Our target is MAMP_03125, a UPF0102 family protein from Pseudomonadota. The site we are looking at combines its N-terminal helix with nearby strands and loops.

Here is the target: MFAREKGQQIEKQVSCYLQKHGMRLIQQNYHCRGGEIDLIMKEKDTLVFVEVRFRKNARFGSALESVNSQKQTKIIHTAQHYIQTTSSPYQHYRFDVVAVTPADSSIQIEWIKNAFQLS

And here is our starting binder, a 126-residue nanobody: QVQLVESGGGLVQPGGSLRLSCAASGFESDFFFLYLMGWFRQAPGQGLEAVAAISGLGSYTYYADSVKGRFTISRDNSKNTLYLQMNSLRAEDTAVYYCAATFDVDPTTEDNMQYWGQGTLVTVSS

Predicted structure:
Amino acid sequence: MFAREKGQQIEKQVSCYLQKHGMRLIQQNYHCRGGEIDLIMKEKDTLVFVEVRFRKNARFGSALESVNSQKQTKIIHTAQHYIQTTSSPYQHYRFDVVAVTPADSSIQIEWIKNAFQLS
Amino acid sequence: QVQLVESGGGLVQPGGSLRLSCAASGFESDFFFLYLMGWFRQAPGQGLEAVAAISGLGSYTYYADSVKGRFTISRDNSKNTLYLQMNSLRAEDTAVYYCAATFDVDPTTEDNMQYWGQGTLVTVSS
Repeated sequence: MFAREKGQQIEKQVSCYLQKHGMRLIQQNYHCRGGEIDLIMKEKDTLVFVEVRFRKNARFGSALESVNSQKQTKIIHTAQHYIQTTSSPYQHYRFDVVAVTPADSSIQIEWIKNAFQLS
Repeated sequence: QVQLVESGGGLVQPGGSLRLSCAASGFESDFFFLYLMGWFRQAPGQGLEAVAAISGLGSYTYYADSVKGRFTISRDNSKNTLYLQMNSLRAEDTAVYYCAATFDVDPTTEDNMQYWGQGTLVTVSS
């Protein structure tokens, strides 16, 4: 309920931020059985799968620490499904994590490129 | 610096109506809508009670059972303002009403609120 709308608002802010930094939005909220990906973006020749997190404050560790191994596995599985289903032409893939926290009257964004990988 | 200022309180007879406003200032451009907002009240001798809450874009609302069907929360993000329309007022609605805001996802718990107004008194008396 409240958390769902908050998540959507934060994802929109992150998408705008990433586009200002040279990325292009391909798709939002991609779903398959067993997983979902918040944002699918392009940076030059790289297909970028983005997990968006928001936190009440940043003292509880890095953005990467907030995406546990079970969540990483689901994201990877969903990305593989996307690549297969869309017959993706990209040769390079990357998983990024973006965390948003409040900063007085605005927000703080922590963007970790290549935060985890296919094993 | 974020500030919340309530207005619209006063004396009203049972069955009457009042509209409370909460003017928010100090938010950086276009970030007010990221904050969940709520109204809390404190009657004489009582603890603080969550009355109503609204999500940043207004898609979700909460109302305490004691006010459902009588009170309506709304917000105007273009004016950085939160509202509480109070209809069919009863003596037990007498309280100081506080506007509050949080970046968190639960606007119904007072401990989660990050900014508070100073309050506006509503008195319902015949």

Numbering runs sequentially along each chain, without an antibody scheme. Every structure and outcome here is computed; nothing is measured. Each mutant is made from, and compared with, the best design so far, which we call the reference.

We begin with Y60F in CDR2 and F103I in CDR3. The starting nanobody cannot be placed reliably on the target, so the old residues' partners are unknown. The mutant's predicted grip loosens. Its placement is also uncertain, leaving no contacts to explain why.

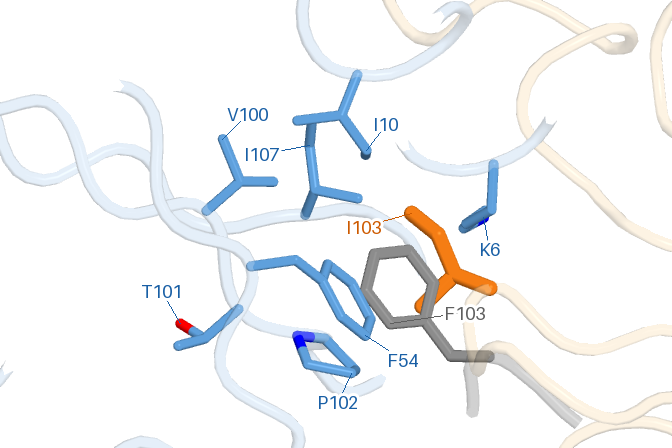
F103I near target K6, I10, F54 and I107, with the old side chain gray, the new one orange and target residues blue. Only one of the repeated predictions is pictured each time, with dashes for its possible hydrogen bonds; the text follows the consensus of the predictions, so the two can differ.

Next, F27H and E28H put histidines into CDR1, replacing an aromatic and an acid whose contacts are likewise unknown. Relative to the reference, the pair is likely detrimental to binding. Again no dependable arrangement emerges, and we cannot separate the two effects.

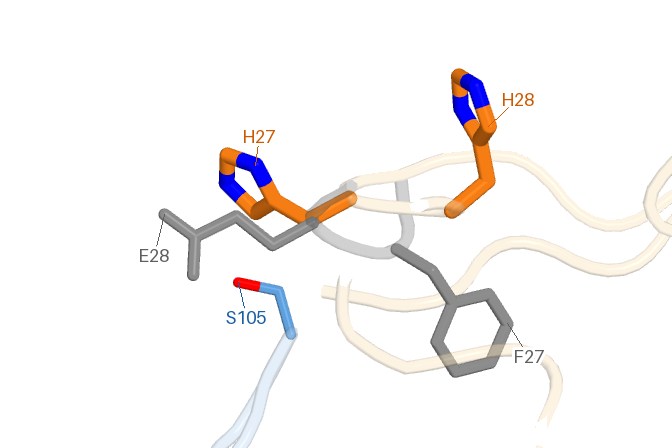
F27H and E28H near target S105, with the old binder laid onto the new pose.

E110L exchanges a CDR3 glutamate, again without known partners, for leucine. Set against the reference, its predicted binding is superior, and it becomes our reference. We now have a complex we can interpret, yet L110 makes no consistent target contact. Perhaps losing the charge, or gaining a hydrophobic group, helps indirectly by settling the loop.

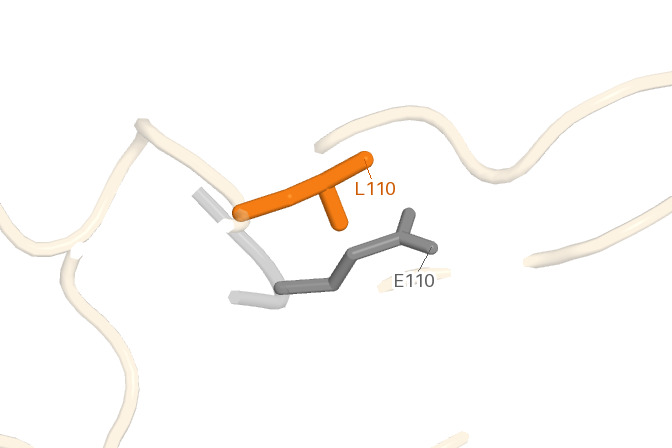
E110L, with no target residue close enough to draw.

V105Y enlarges a CDR3 valine nestled against target A3, K6 and F54. When introduced into this binder, it impairs modelled binding. Tyrosine keeps those partners and adds target F2, but binder F33, F103 and Q114 lose their packing against target Q9, K6 and K56, respectively. The ring may be wedging the surfaces apart.

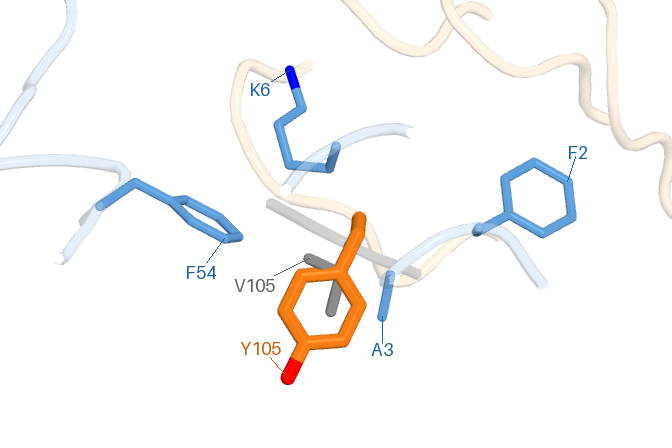
V105Y among target F2, A3, K6 and F54.

Over in CDR2, G58Y replaces a glycine that just grazes target E5. Basically, this pushes predicted binding sharply downward. The mutant has no reliable placement. Possibly the loop needs glycine's small size or unusual backbone freedom.

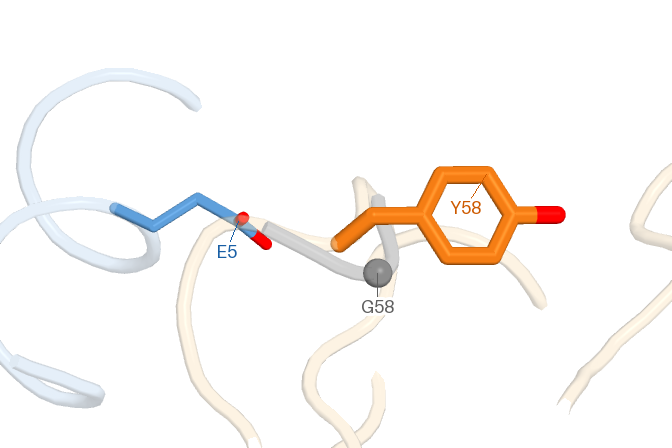
G58Y beside target E5, with the mutant laid onto the reference pose.

Now take D104F with V105D. In the reference, D104 rests against target K56, and V105 against target A3, K6 and F54. The computed grip loosens greatly, and the binding geometry becomes uncertain. Removing an acid beside a lysine could be costly, as could burying a charge where valine sat.

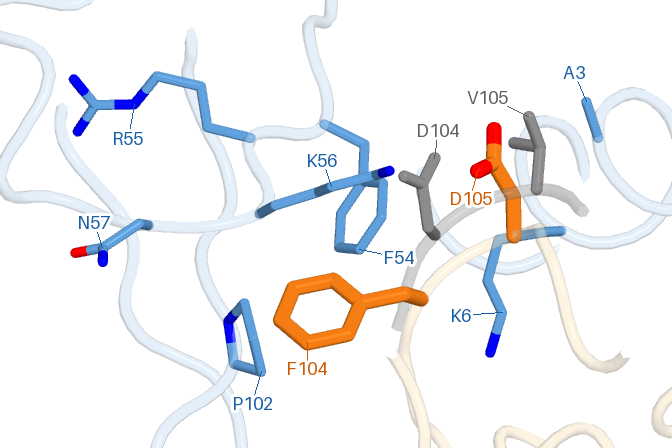
D104F and V105D, with target residues including A3, K6, F54 and K56.

P107D changes a CDR3 proline lying against target F2. Relative to the reference, it is likely very detrimental to binding. We cannot assign new contacts, but aspartate plausibly sacrifices both a nonpolar surface for that ring and proline's stiffening of the loop.

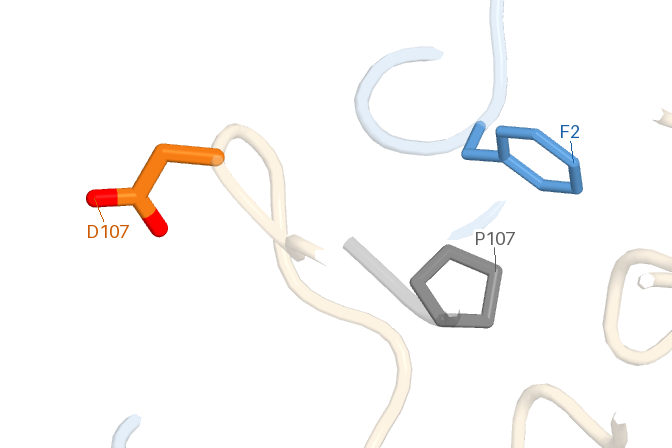
P107D beside target F2, with the mutant laid onto the reference pose.

S55T adds a methyl group to a CDR2 serine that touches target F2 and hydrogen-bonds to target E5. Set against the reference, its modelled binding is inferior. The complex is no longer well defined; perhaps a branched side chain crowds that hydrogen bond.

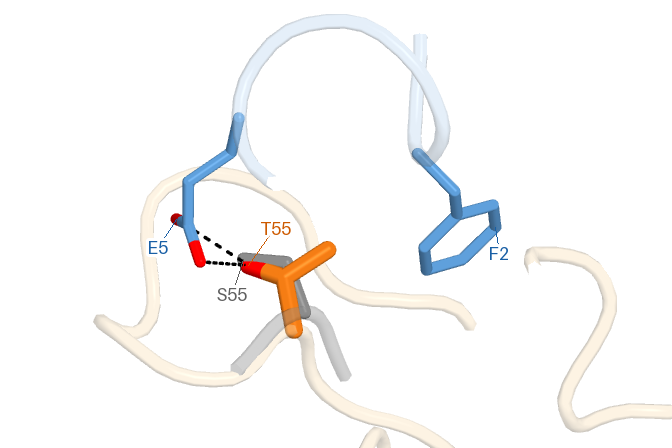
S55T with target F2 and E5.

G26N in CDR1 comes with T102E in CDR3. The old residues only brush target S105 and K56, respectively. Introduced together, these mutations severely impair predicted binding, leaving no trustworthy placement. Such light contacts do not explain the drop, though either change might disturb its loop's shape.

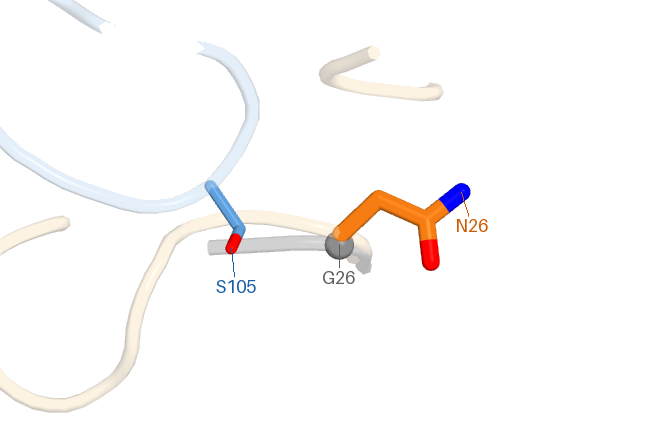
G26N near target S105, with the mutant laid onto the reference pose.

G58E returns us to the glycine skimming target E5. Basically, it pushes computed binding far downward, with no dependable geometry to inspect. Charge repulsion could contribute, but uncharged tyrosine fares badly too, so losing glycine is the simpler shared explanation.

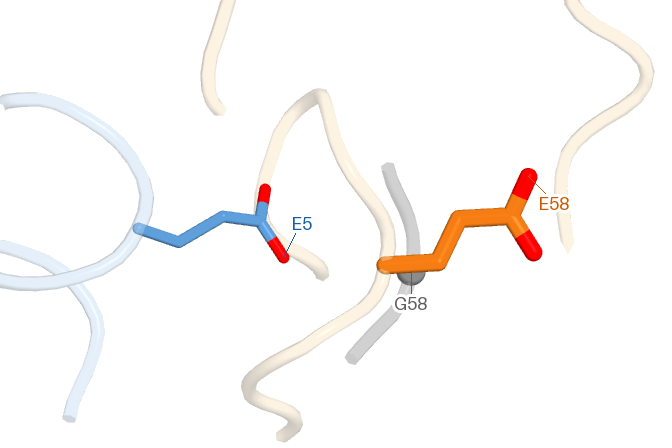
G58E beside target E5, with the mutant laid onto the reference pose.

Consider F27S with F103M. Binder F27 hardly reaches target S105, whereas F103 sits among target K6, I10, F54, T101, P102 and I107, its backbone hydrogen-bonding to that lysine. The predicted grip loosens dramatically, and the new contacts cannot be resolved. Losing the well-surrounded F103 ring is a plausible cause, although neither mutation is tested alone.

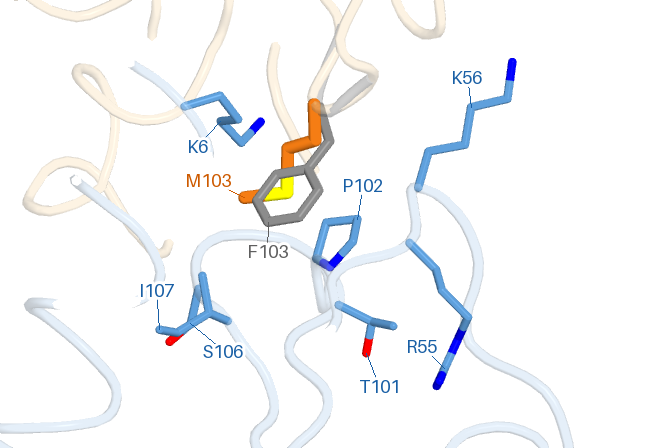
F103M near target K6, T101, P102 and I107, with the mutant laid onto the reference pose.

F31V shrinks a CDR1 phenylalanine that leans on target S106 and I107. Relative to the reference, it is likely highly beneficial for binding, and we carry it forward alongside E110L. Valine retains only target S106, and binder F33 loses its packing against target Q9. Lost contacts do not explain a gain; the smaller residue may let the loop sit with less strain.

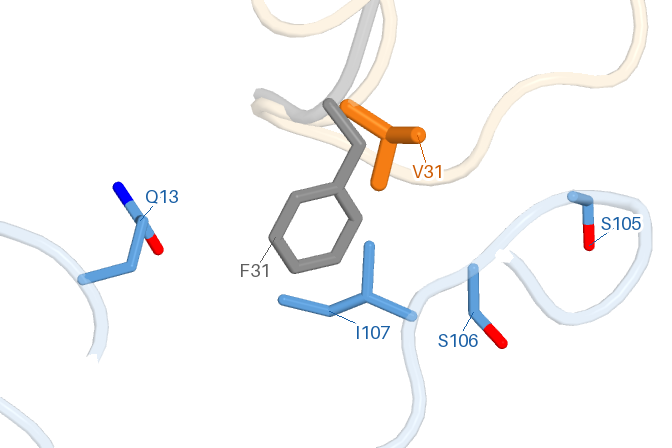
F31V with target Q13, S105, S106 and I107.

Staying in CDR1, we pair F27I with Y35W. Binder F27 grazes target S105, while Y35 only just reaches target P102 and D104. When introduced into this binder, the pair improves predicted binding, and both join the reference.

I27 remains peripheral, but W35 now rests against target P102. Binder E28 gains a hydrogen bond to target S105 while leaving target S106, and V31 reaches target I107. Binder F33 trades its backbone hydrogen bond to target Q9 for packing. A broad indole suits a proline ring, which may explain the gain, though either mutation could contribute.

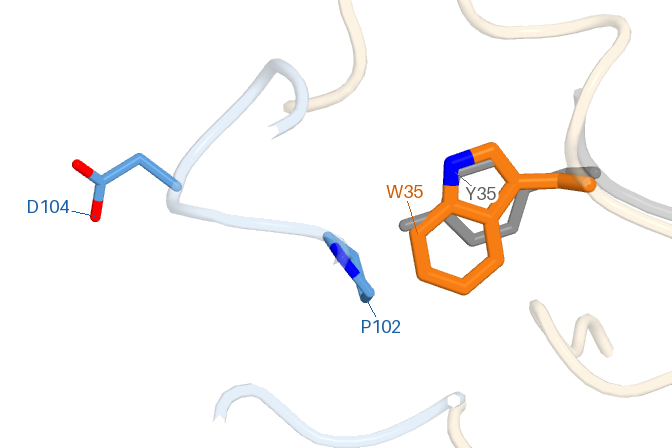
Y35W with target P102 and D104.

Y60D puts an acid in place of a CDR2 tyrosine contacting target M1, F2 and E5. Set against the reference, its computed binding is essentially indistinguishable, so we keep tyrosine. Aspartate still meets target M1 and F2, while bringing its negative charge close to target E5. Apparently the ring is dispensable, perhaps because solvent softens the repulsion.

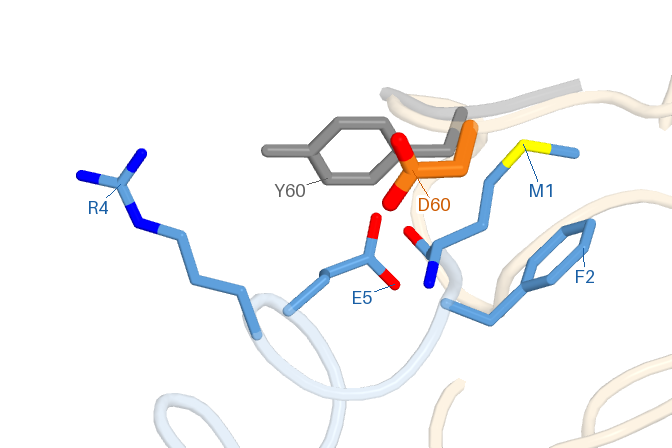
Y60D with target M1, F2, R4 and E5.

F33N and Y60M alter a CDR1 ring lying against target Q9 and that same tyrosine beside target M1, F2 and E5. Basically, they push predicted binding steeply downward. N33 makes a backbone hydrogen bond to target Q9 in place of packing, and M60 keeps target M1 and F2.

Binder V2 and V105 pick up target S105 and F2, respectively, but E28 loses packing and a hydrogen bond with target S105, and V31 leaves target I107. Since position 60 tolerates aspartate, suspicion falls on F33N, although the pairing prevents a firm assignment.

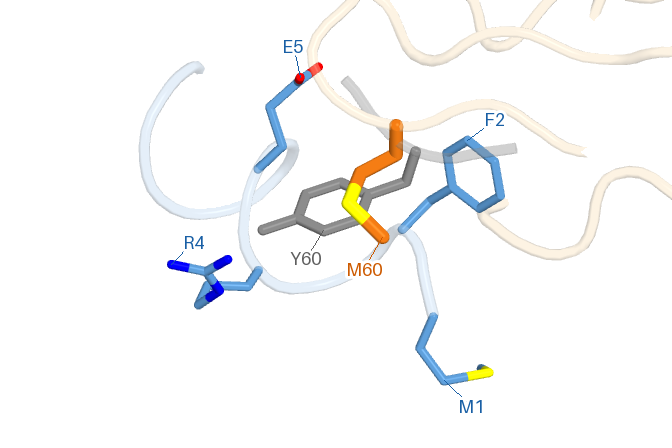
Y60M with target M1, F2, R4 and E5.

Our best design therefore carries F27I, F31V, Y35W and E110L. Its interface is confidently modelled, and its predicted binding is far better than the start's.

Here is its sequence: QVQLVESGGGLVQPGGSLRLSCAASGIESDVFFLWLMGWFRQAPGQGLEAVAAISGLGSYTYYADSVKGRFTISRDNSKNTLYLQMNSLRAEDTAVYYCAATFDVDPTTLDNMQYWGQGTLVTVSS

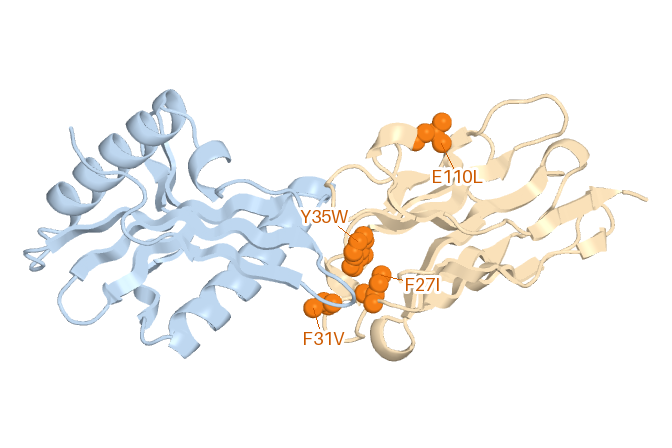
The whole final complex, with the target pale blue, the binder pale orange and side chains that differ from the start as orange spheres.

So what does this target want? In CDR3, the predictions favor an aromatic F103 reaching between the target's helix, at K6 and I10, and its V100 to P102 stretch. They favor compact, nonpolar V105 against target A3, K6 and F54, and P107 against target F2. Binder D104 and Q114 meet target K56, while away from the interface, position 110 does better with leucine than glutamate.

In CDR2, the favored arrangement surrounds target E5 with hydrogen bonds from the small serines S55 and S59 and the loop backbone, with glycine retained at 58. Position 60 appears more forgiving.

In CDR1, the predictions favor a small hydrophobic residue at 31, and I27 together with W35, whose ring covers target P102. The best model also has binder E28 hydrogen-bonding to target S105, and hydrophobic F33, L34 and L36 lining the target's helix.

What they discourage is extra bulk at binder positions 31, 55, 58 and 105, and an acid replacing P107. With less certainty, because those mutations come in pairs, they also argue against giving up the rings of F33 and F103.